# Nanobody substitutions against HypC

The target is hydrogenase maturation factor HypC.

Target sequence: MCLGIPGRIVKIDDADKRLATVDVSGVKRQVNVACIIDDDNPIETCVGEWVLVHVGFAMSRIDEAEAAETLRILHELGEAQAEMEAMRASGLQ

Starting nanobody, numbered sequentially along the chain: QVQLVESGGGLVQAEGSLRLSCLVSGDWDSIEAMGWYRQAPGKQREFVARIYKSGITKYADSVRGRFTISKDNSKKTLYLQMGSLQPEDTAVYYCRLIPYDLYWGQGTQVTVSS

In silico complex, binder last:
């Protein structure tokens, strides 16, 4: 089971098809939000919420602190990989 | 594309009232939702209230029944009417316009004395 990527819902694109735009680290993507709406949480209330995105779906709502922590960890992993590649290219041990 | 100015903060005694305003310039109709957040010293920012285009509102449990969010489309202004204020409501209050909320502004200070 793959880990979801944090993103923030910024717009409802089609309420009938349950489609919304999520901002994932500056990249806009359309996702299906059916999994996170119900009678108490109509689709419009998704705007402004942080979610975990997996395979075109918003799988769950998360709080802003959890989203920030997850994004920080993902960024650090990307920087570590870039540093190792720079060391390999320069021939350092 | 969209700018805002928060105002209406100040010093008020407990059980008092204040009305915060957020005057918006630019493309009002492109805003999907509008809301208020607050941050007290030493605490994380927290959600206070939000109003959606349809008029649906959402409130944090800590303010439900005491605060009312509203908007005036003709004046391009978002309001937060705060009643029954308590010292724990002391914070900097921020207007947030989705999706135009990449950065936090200066906010408006609300101080509630006992």
């Amino acid at each position: 089971m793959c880990l979801g990527i944090p993103g923030r819902i910024v717009k409802i694109d089609d309420a009938d098809k349950r489609l919304a735009t999520v901002d994932v680290s500056g990249v806009k993507r359309q996702v299906n939000v059916a999994c996170i709406i119900d009678d108490d949480n109509p689709i419009e209330t998704c705007v402004g919420e942080w979610v975990l995105v997996h395979v075109g779906f918003a799988m769950s709502r998360i709080d802003e602190a959890e989203a920030a922590e997850t994004l920080r960890i993902l960024h650090e992993l990307g920087e570590a990989q870039a540093e190792m590649e720079a060391m390999r290219a320069s021939g350092l041990q | 594309q969209v700018q805002l100015v928060e105002s209406g903060g100040g010093l008020v005694q407990a059980e008092g009232s204040l009305r915060l305003s957020c005057l918006v310039s630019g493309d009002w109709d492109s805003i999907e939702a509008m809301g208020w957040y607050r941050q007290a010293p030493g605490k994380q920012r927290e959600f206070v209230a939000r109003i959606y285009k349809s008029g649906i509102t959402k409130y944090a449990d800590s303010v439900r029944g005491r605060f009312t969010i509203s908007k005036d489309n003709s004046k391009k202004t978002l309001y937060l009417q705060m009643g029954s204020l308590q010292p724990e409501d002391t914070a900097v209050y921020y207007c947030r316009l989705i999706p135009y909320d990449l950065y936090w502004g200066q906010g408006t200070q609300v101080t509630v004395s006992s």

All structures and changes in binding here are computed, not measured.

## Arg50 to Ala, Lys53 to Thr, Ile98 to Lys

With these binder substitutions, predicted binding weakens relative to the parent sequence, initially the starting nanobody. In the parent, Arg50 forms a salt bridge with target Glu49, the Lys53 backbone hydrogen-bonds to target Glu44, and Ile98 rests against target Val10, Val47 and Gly48. The variant cannot be placed reliably, but removing a charge pair and putting lysine on a nonpolar patch may both cost binding.

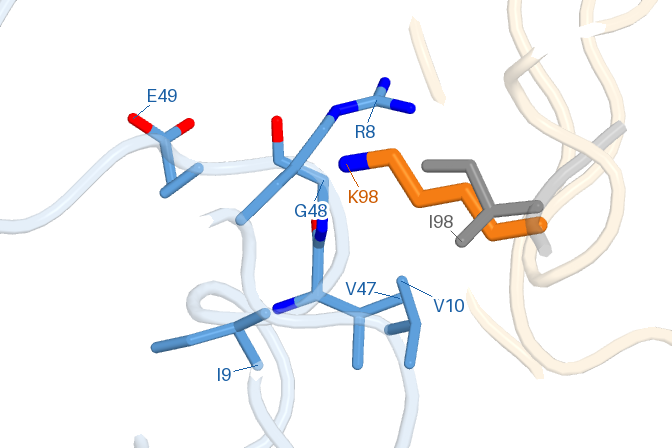
Ile98 to Lys, overlaid on the parent pose near target Val10, Val47 and Gly48, with the old side chain gray, the new one orange and target residues blue. Here and below, any dashes link polar atoms that lie close in one sampled model; the discussion ignores those that don't recur across predictions.

## Tyr52 to Glu

For binding to HypC, Tyr52 to Glu is predicted to be detrimental. This CDR2 tyrosine lies against target Glu44, Thr45 and Val47 and hydrogen-bonds to the Thr45 backbone. The variant's contacts are uncertain, though glutamate lacks the ring and could be repelled by target Glu44.

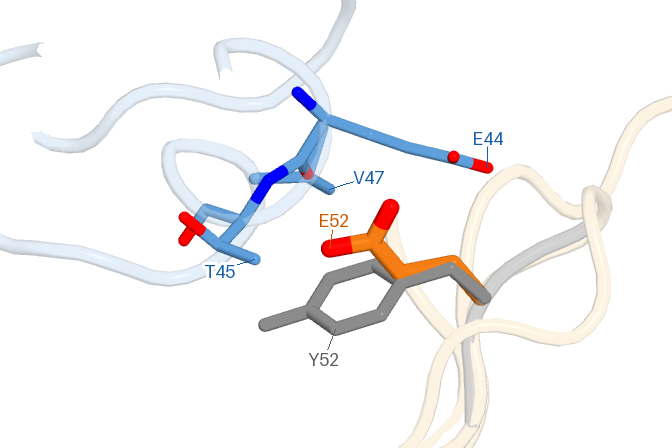
Tyr52 to Glu, overlaid on the parent pose near target Glu44, Thr45 and Val47.

## Ala33 to Leu, Arg50 to Leu, Lys53 to Tyr

For this variant, the predicted strength of binding shrinks, and no dependable complex emerges. Leu50 cannot keep the salt bridge to target Glu49, and Leu33 might crowd target Val47, which the CDR1 alanine only brushes. Neither effect can be separated from that of Tyr53.

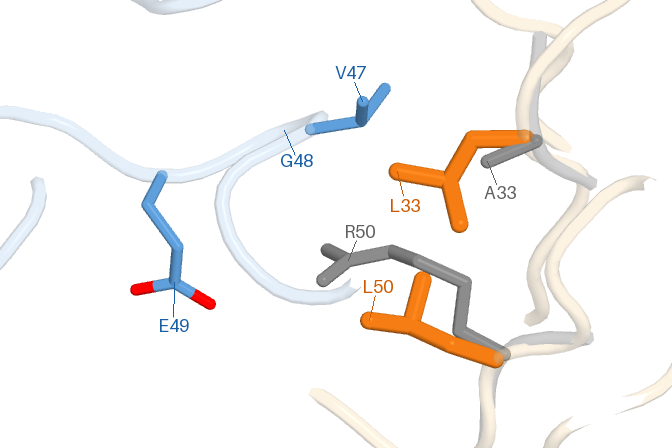
Arg50 to Leu and Ala33 to Leu, overlaid on the parent pose near target Val47, Gly48 and Glu49.

## Ile98 to Val

By the model's reckoning, the Ile98 to Val variant binds about as well as the parent sequence, which is retained. Both side chains reach from CDR3 to target Val10, Val47 and Gly48, so isoleucine's extra carbon appears to add little.

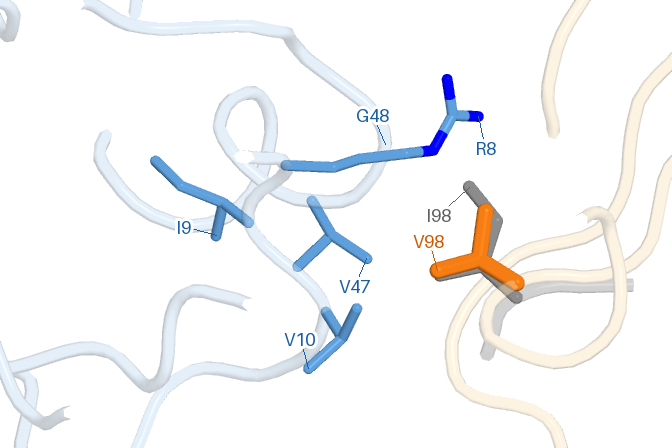
Ile98 to Val beside target Val10, Val47 and Gly48.

## Lys53 to Pro

Against the parent sequence, Lys53 to Pro gives stronger predicted binding. Proline has no backbone NH to donate, and the hydrogen bond to target Glu44 gives way to a glancing contact. Elsewhere, binder Arg50 gains packing and a hydrogen bond with the target Gly48 backbone, and binder Tyr52 bonds to the target Val47 backbone, while binder Pro99 loses its packing with target Val10. Proline may hold CDR2 in a shape that seats its neighbours better. The substitution is carried forward.

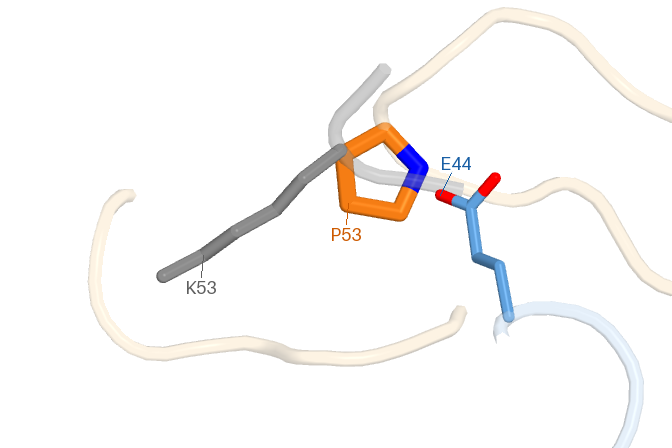
Lys53 to Pro beside target Glu44.

## Ala33 to Ser, Pro53 to Arg, Arg96 to Lys

Together these substitutions greatly weaken predicted binding relative to the new parent sequence. There, Ala33 packs against target Val47, Pro53 grazes target Glu44 and Arg96 sits near the like-charged target Arg8. The variant's placement is unresolved. It gives up the proline and adds polarity beside a valine without removing the positive charge at binder position 96, any of which might matter.

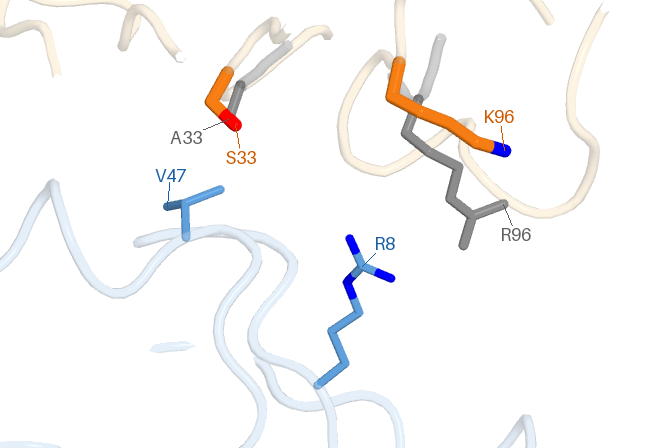
Ala33 to Ser and Arg96 to Lys beside target Val47 and Arg8.

## Tyr52 to Ile, Ile98 to Arg, Asp101 to Glu

For binding to the target, this combination is predicted to be highly detrimental, and it yields no trustworthy structure. Ile52 cannot make tyrosine's hydrogen bonds to the target backbone at Thr45 and Val47. Arg98 would bring charge to target Val10 and Val47, and the longer Glu101 may alter the salt bridge to target Arg8.

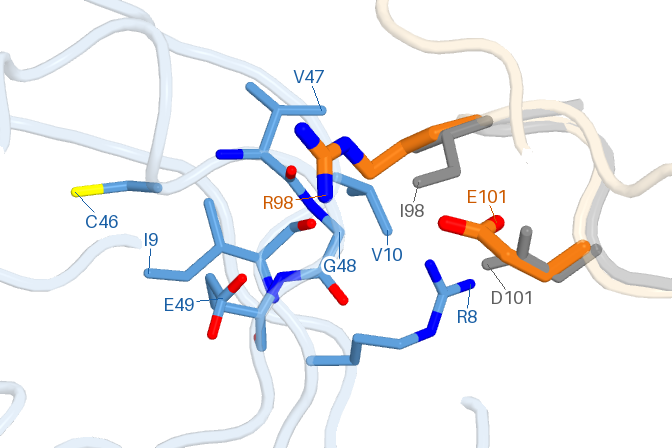
Ile98 to Arg and Asp101 to Glu, overlaid on the parent pose near target Arg8, Val10 and Val47.

## Arg50 to Tyr

For the Arg50 to Tyr variant, computed binding strength falls. Arginine pairs with target Glu49 and both packs against and hydrogen-bonds to target Gly48, whereas tyrosine hydrogen-bonds to target Arg8. Binder Pro99 regains target Val10, but binder Tyr52 loses its bond to target Val47. The new contacts apparently cannot replace a positive side chain at this acidic spot.

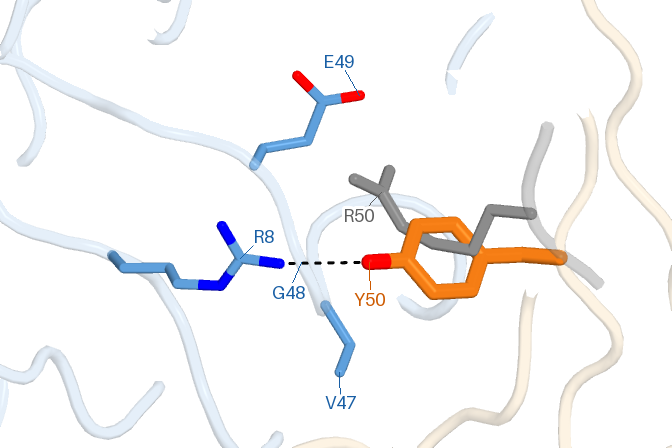
Arg50 to Tyr beside target Arg8, Gly48 and Glu49.

## Tyr52 to Leu, Ile56 to Val, Asp101 to Gln

The model rates this variant a far weaker binder than the parent sequence and cannot position it with confidence. Ile56 only skims target Pro42, Glu44 and Thr45. Losing the tyrosine's hydrogen bonds and the charge that pairs with target Arg8 seems the likelier cost, although the trial isolates neither.

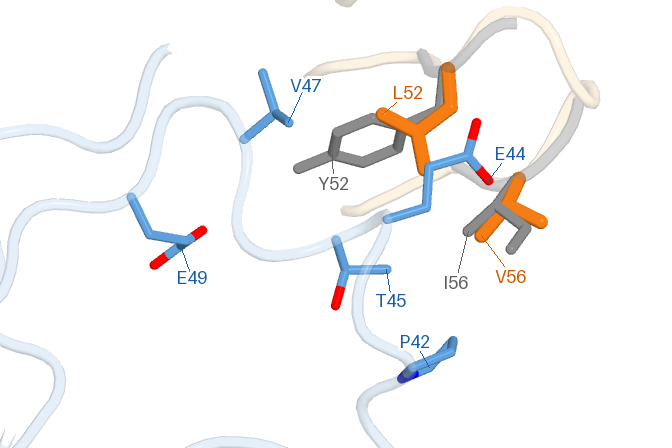
Tyr52 to Leu and Ile56 to Val, overlaid on the parent pose near target Pro42, Glu44, Thr45 and Val47.

## Arg96 to Asn

Compared with the parent sequence, Arg96 to Asn is about equivalent in predicted binding. It replaces a like-charge approach to target Arg8 with a hydrogen bond, and binder framework residue Tyr37 also bonds to that arginine. However, binder Arg50 now lies close to target Arg8, and their repulsion may offset the gain. The parent stays unchanged.

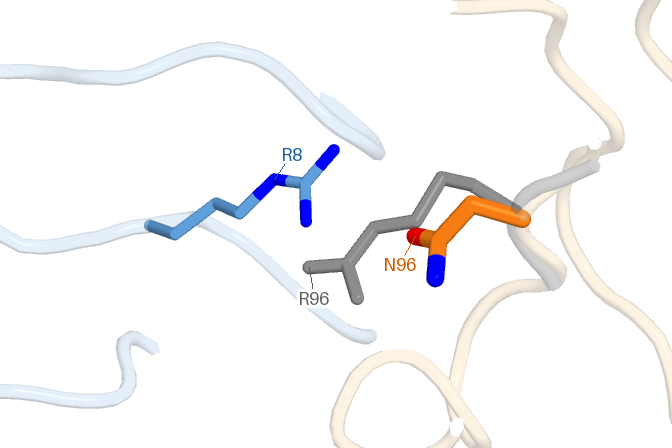
Arg96 to Asn beside target Arg8.

## Ser54 to Val

With Ser54 to Val, predicted binding is sharply weakened relative to the parent sequence. This CDR2 serine hydrogen-bonds to target Glu44 through both backbone and side chain. The variant's geometry is uncertain, but valine has no hydroxyl and its branched bulk may fit poorly beside the glutamate.

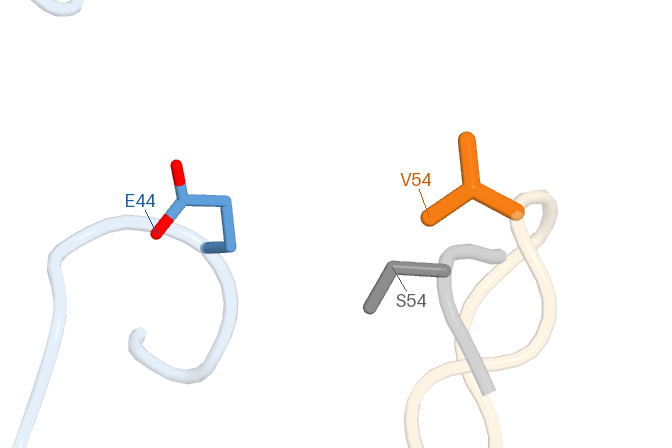
Ser54 to Val beside target Glu44.

## Tyr52 to Leu

For binding to HypC, Tyr52 to Leu alone is predicted to be severely detrimental, leaving no reliable bound arrangement. Leucine offers neither a flat ring to lay against target Glu44, Thr45 and Val47 nor a polar group for the target backbone. Hydrophobic bulk alone seems insufficient here.

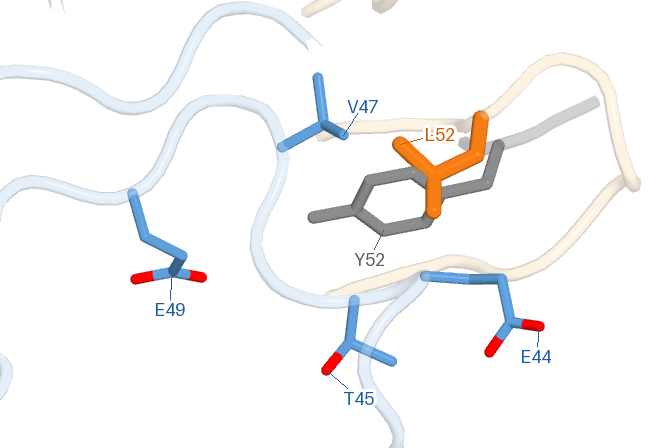
Tyr52 to Leu beside target Glu44, Thr45 and Val47.

## Tyr52 to Met, Ser54 to Ala, Lys58 to Ser

For this variant, the expected strength of binding drops steeply, and its contacts cannot be assigned. It removes the hydrogen-bonding side chains at binder positions 52 and 54, along with the Lys58 salt bridge to target Glu49. Lys58 also sits near target Arg61, but any relief of that repulsion appears to be outweighed.

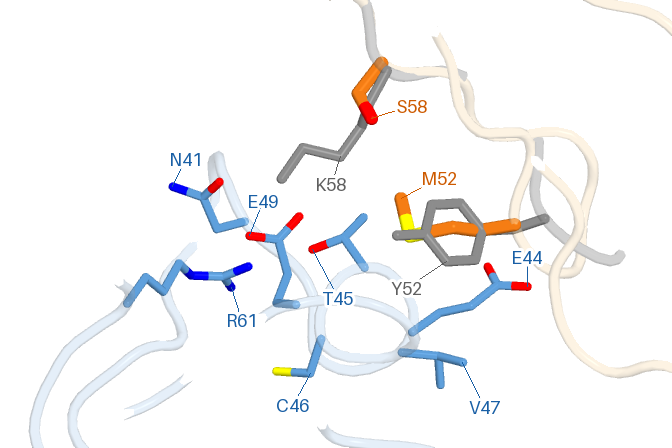
Tyr52 to Met and Lys58 to Ser, overlaid on the parent pose near target Thr45, Val47, Glu49 and Arg61.

## Glu32 to Arg, Pro53 to Asn, Asp101 to Glu

By the model's estimate, this variant binds much more weakly than the parent sequence. Glu32 has only light contact with target Val10, Lys11 and Val47, but arginine there could repel the lysine. The variant also loses Pro53 and lengthens the partner of target Arg8. Without a credible structure, the cause remains open.

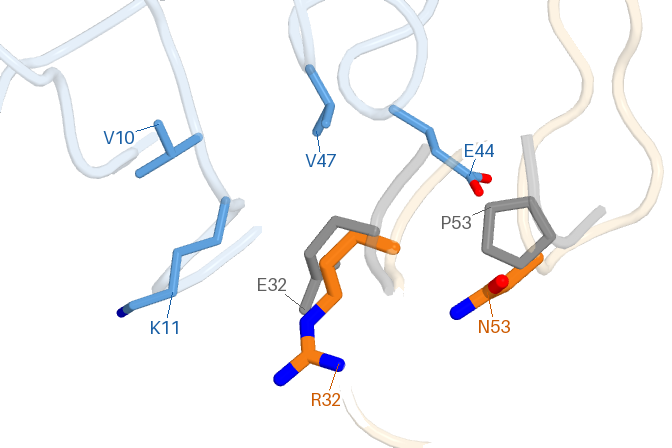
Glu32 to Arg and Pro53 to Asn beside target Val10, Lys11, Glu44 and Val47.

## Pro53 to Thr, Arg96 to Phe, Asp101 to Asn

Set against the parent sequence, this combination is far weaker in predicted binding and has no well-defined pose. Phe96 removes a positive charge near target Arg8, but Asn101 removes the negative charge that pairs with it. Thr53 may also loosen CDR2.

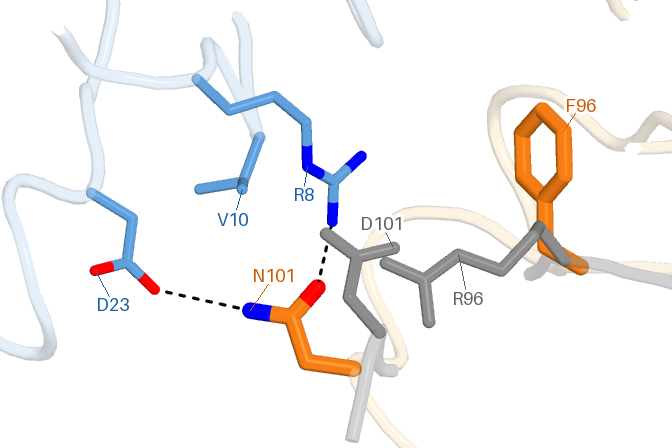
Asp101 to Asn and Arg96 to Phe beside target Arg8, Val10 and Asp23.

## Ile98 to Gln

With Ile98 to Gln, predicted binding improves relative to the parent sequence. Glutamine stays against target Val47 and Gly48 but leaves Val10. Binder Glu32 gains a hydrogen bond to the target Ile12 backbone, and binder Ile56 and Pro99 settle against target Pro42 and Lys11, respectively. The Ser54 backbone bond to target Glu44 and the Asp101 salt bridge to target Arg8 are lost. The benefit may come from this wider adjustment, since glutamine's own contacts do not explain it. Gln98 joins Pro53 in the parent sequence.

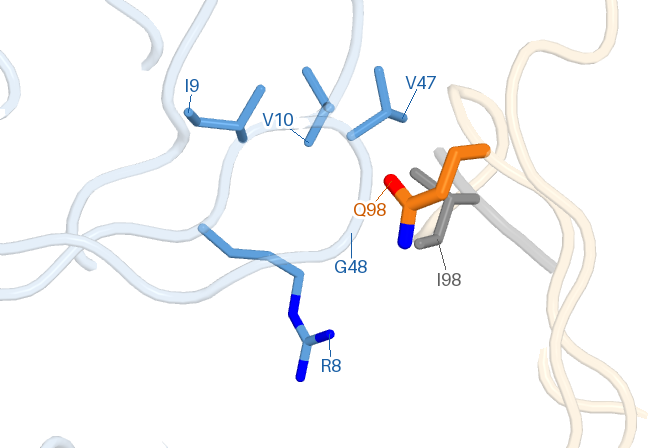
Ile98 to Gln beside target Val10, Val47 and Gly48.

## Tyr52 to His, Arg96 to Asn, Leu102 to Ile

For binding to the target, these substitutions are predicted to be beneficial, and all are kept. His52 preserves the packing against target Glu44, Thr45 and Val47, and hydrogen-bonds to the target backbone at Glu44 instead of Thr45 and Val47. Binder Arg96 and Leu102 have no persistent target contact in the parent, whereas Asn96 hydrogen-bonds to target Arg8 and Ile102 just reaches target Asp23.

The Ser54 backbone bond to target Glu44 returns, and binder Gln98 now meets target Val10. Binder Ile56 loses its packing with target Pro42 and Thr45, as does binder Pro99 with target Lys11. No single substitution can take the credit, and Asn96 alone is about neutral in the earlier parent.

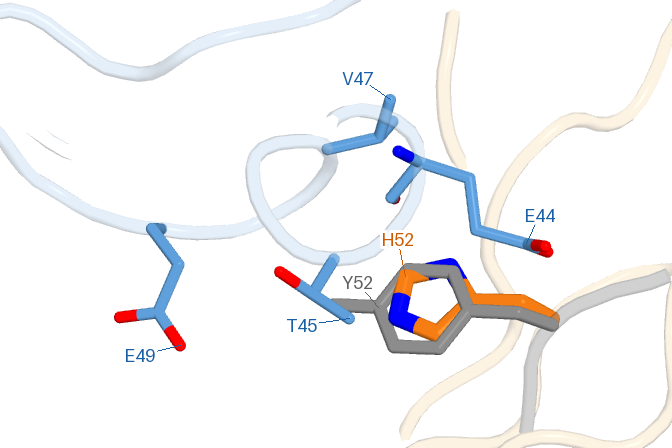
Tyr52 to His beside target Glu44, Thr45 and Val47.

## The resulting design

The best design overall carries Tyr52 to His, Lys53 to Pro, Arg96 to Asn, Ile98 to Gln and Leu102 to Ile. It is predicted to bind far better than the starting nanobody, with moderate confidence in the modelled interface.

Final sequence: QVQLVESGGGLVQAEGSLRLSCLVSGDWDSIEAMGWYRQAPGKQREFVARIHPSGITKYADSVRGRFTISKDNSKKTLYLQMGSLQPEDTAVYYCNLQPYDIYWGQGTQVTVSS

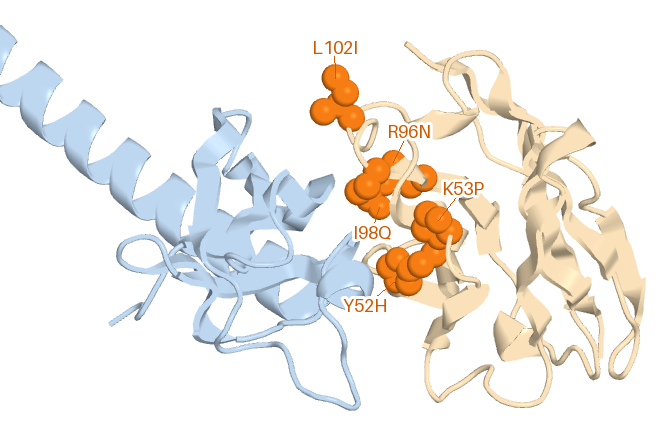
The final complex, with HypC pale blue, the binder pale orange and side chains that differ from the start as orange spheres.

## What HypC wants from a binder

The predictions favor a CDR2 that combines packing with polar contacts along target Glu44 to Glu49. Binder position 52 appears to need a ring that can hydrogen-bond, as tyrosine and histidine can. Proline suits position 53, and a small hydroxyl side chain at 54 suits target Glu44. Binder Arg50 and Lys58 supply positive charge for target Glu49, although only Arg50 is tested alone.

In CDR3, the predictions favor an uncharged side chain at 98 against target Val10, Val47 and Gly48, with glutamine ahead of isoleucine. The final model also places binder Asn96 and Tyr37 at target Arg8, binder Glu32 at target Lys11 and Ile12, and binder Ala33 at target Val47. The salt bridge from binder Asp101 appears dispensable.

The clearest binder substitutions to avoid are leucine or glutamate at 52, valine at 54 and tyrosine at 50. Positive charge at 32 or 98 and replacement of Pro53 also accompany weaker predicted binding, but only in trials that combine several substitutions.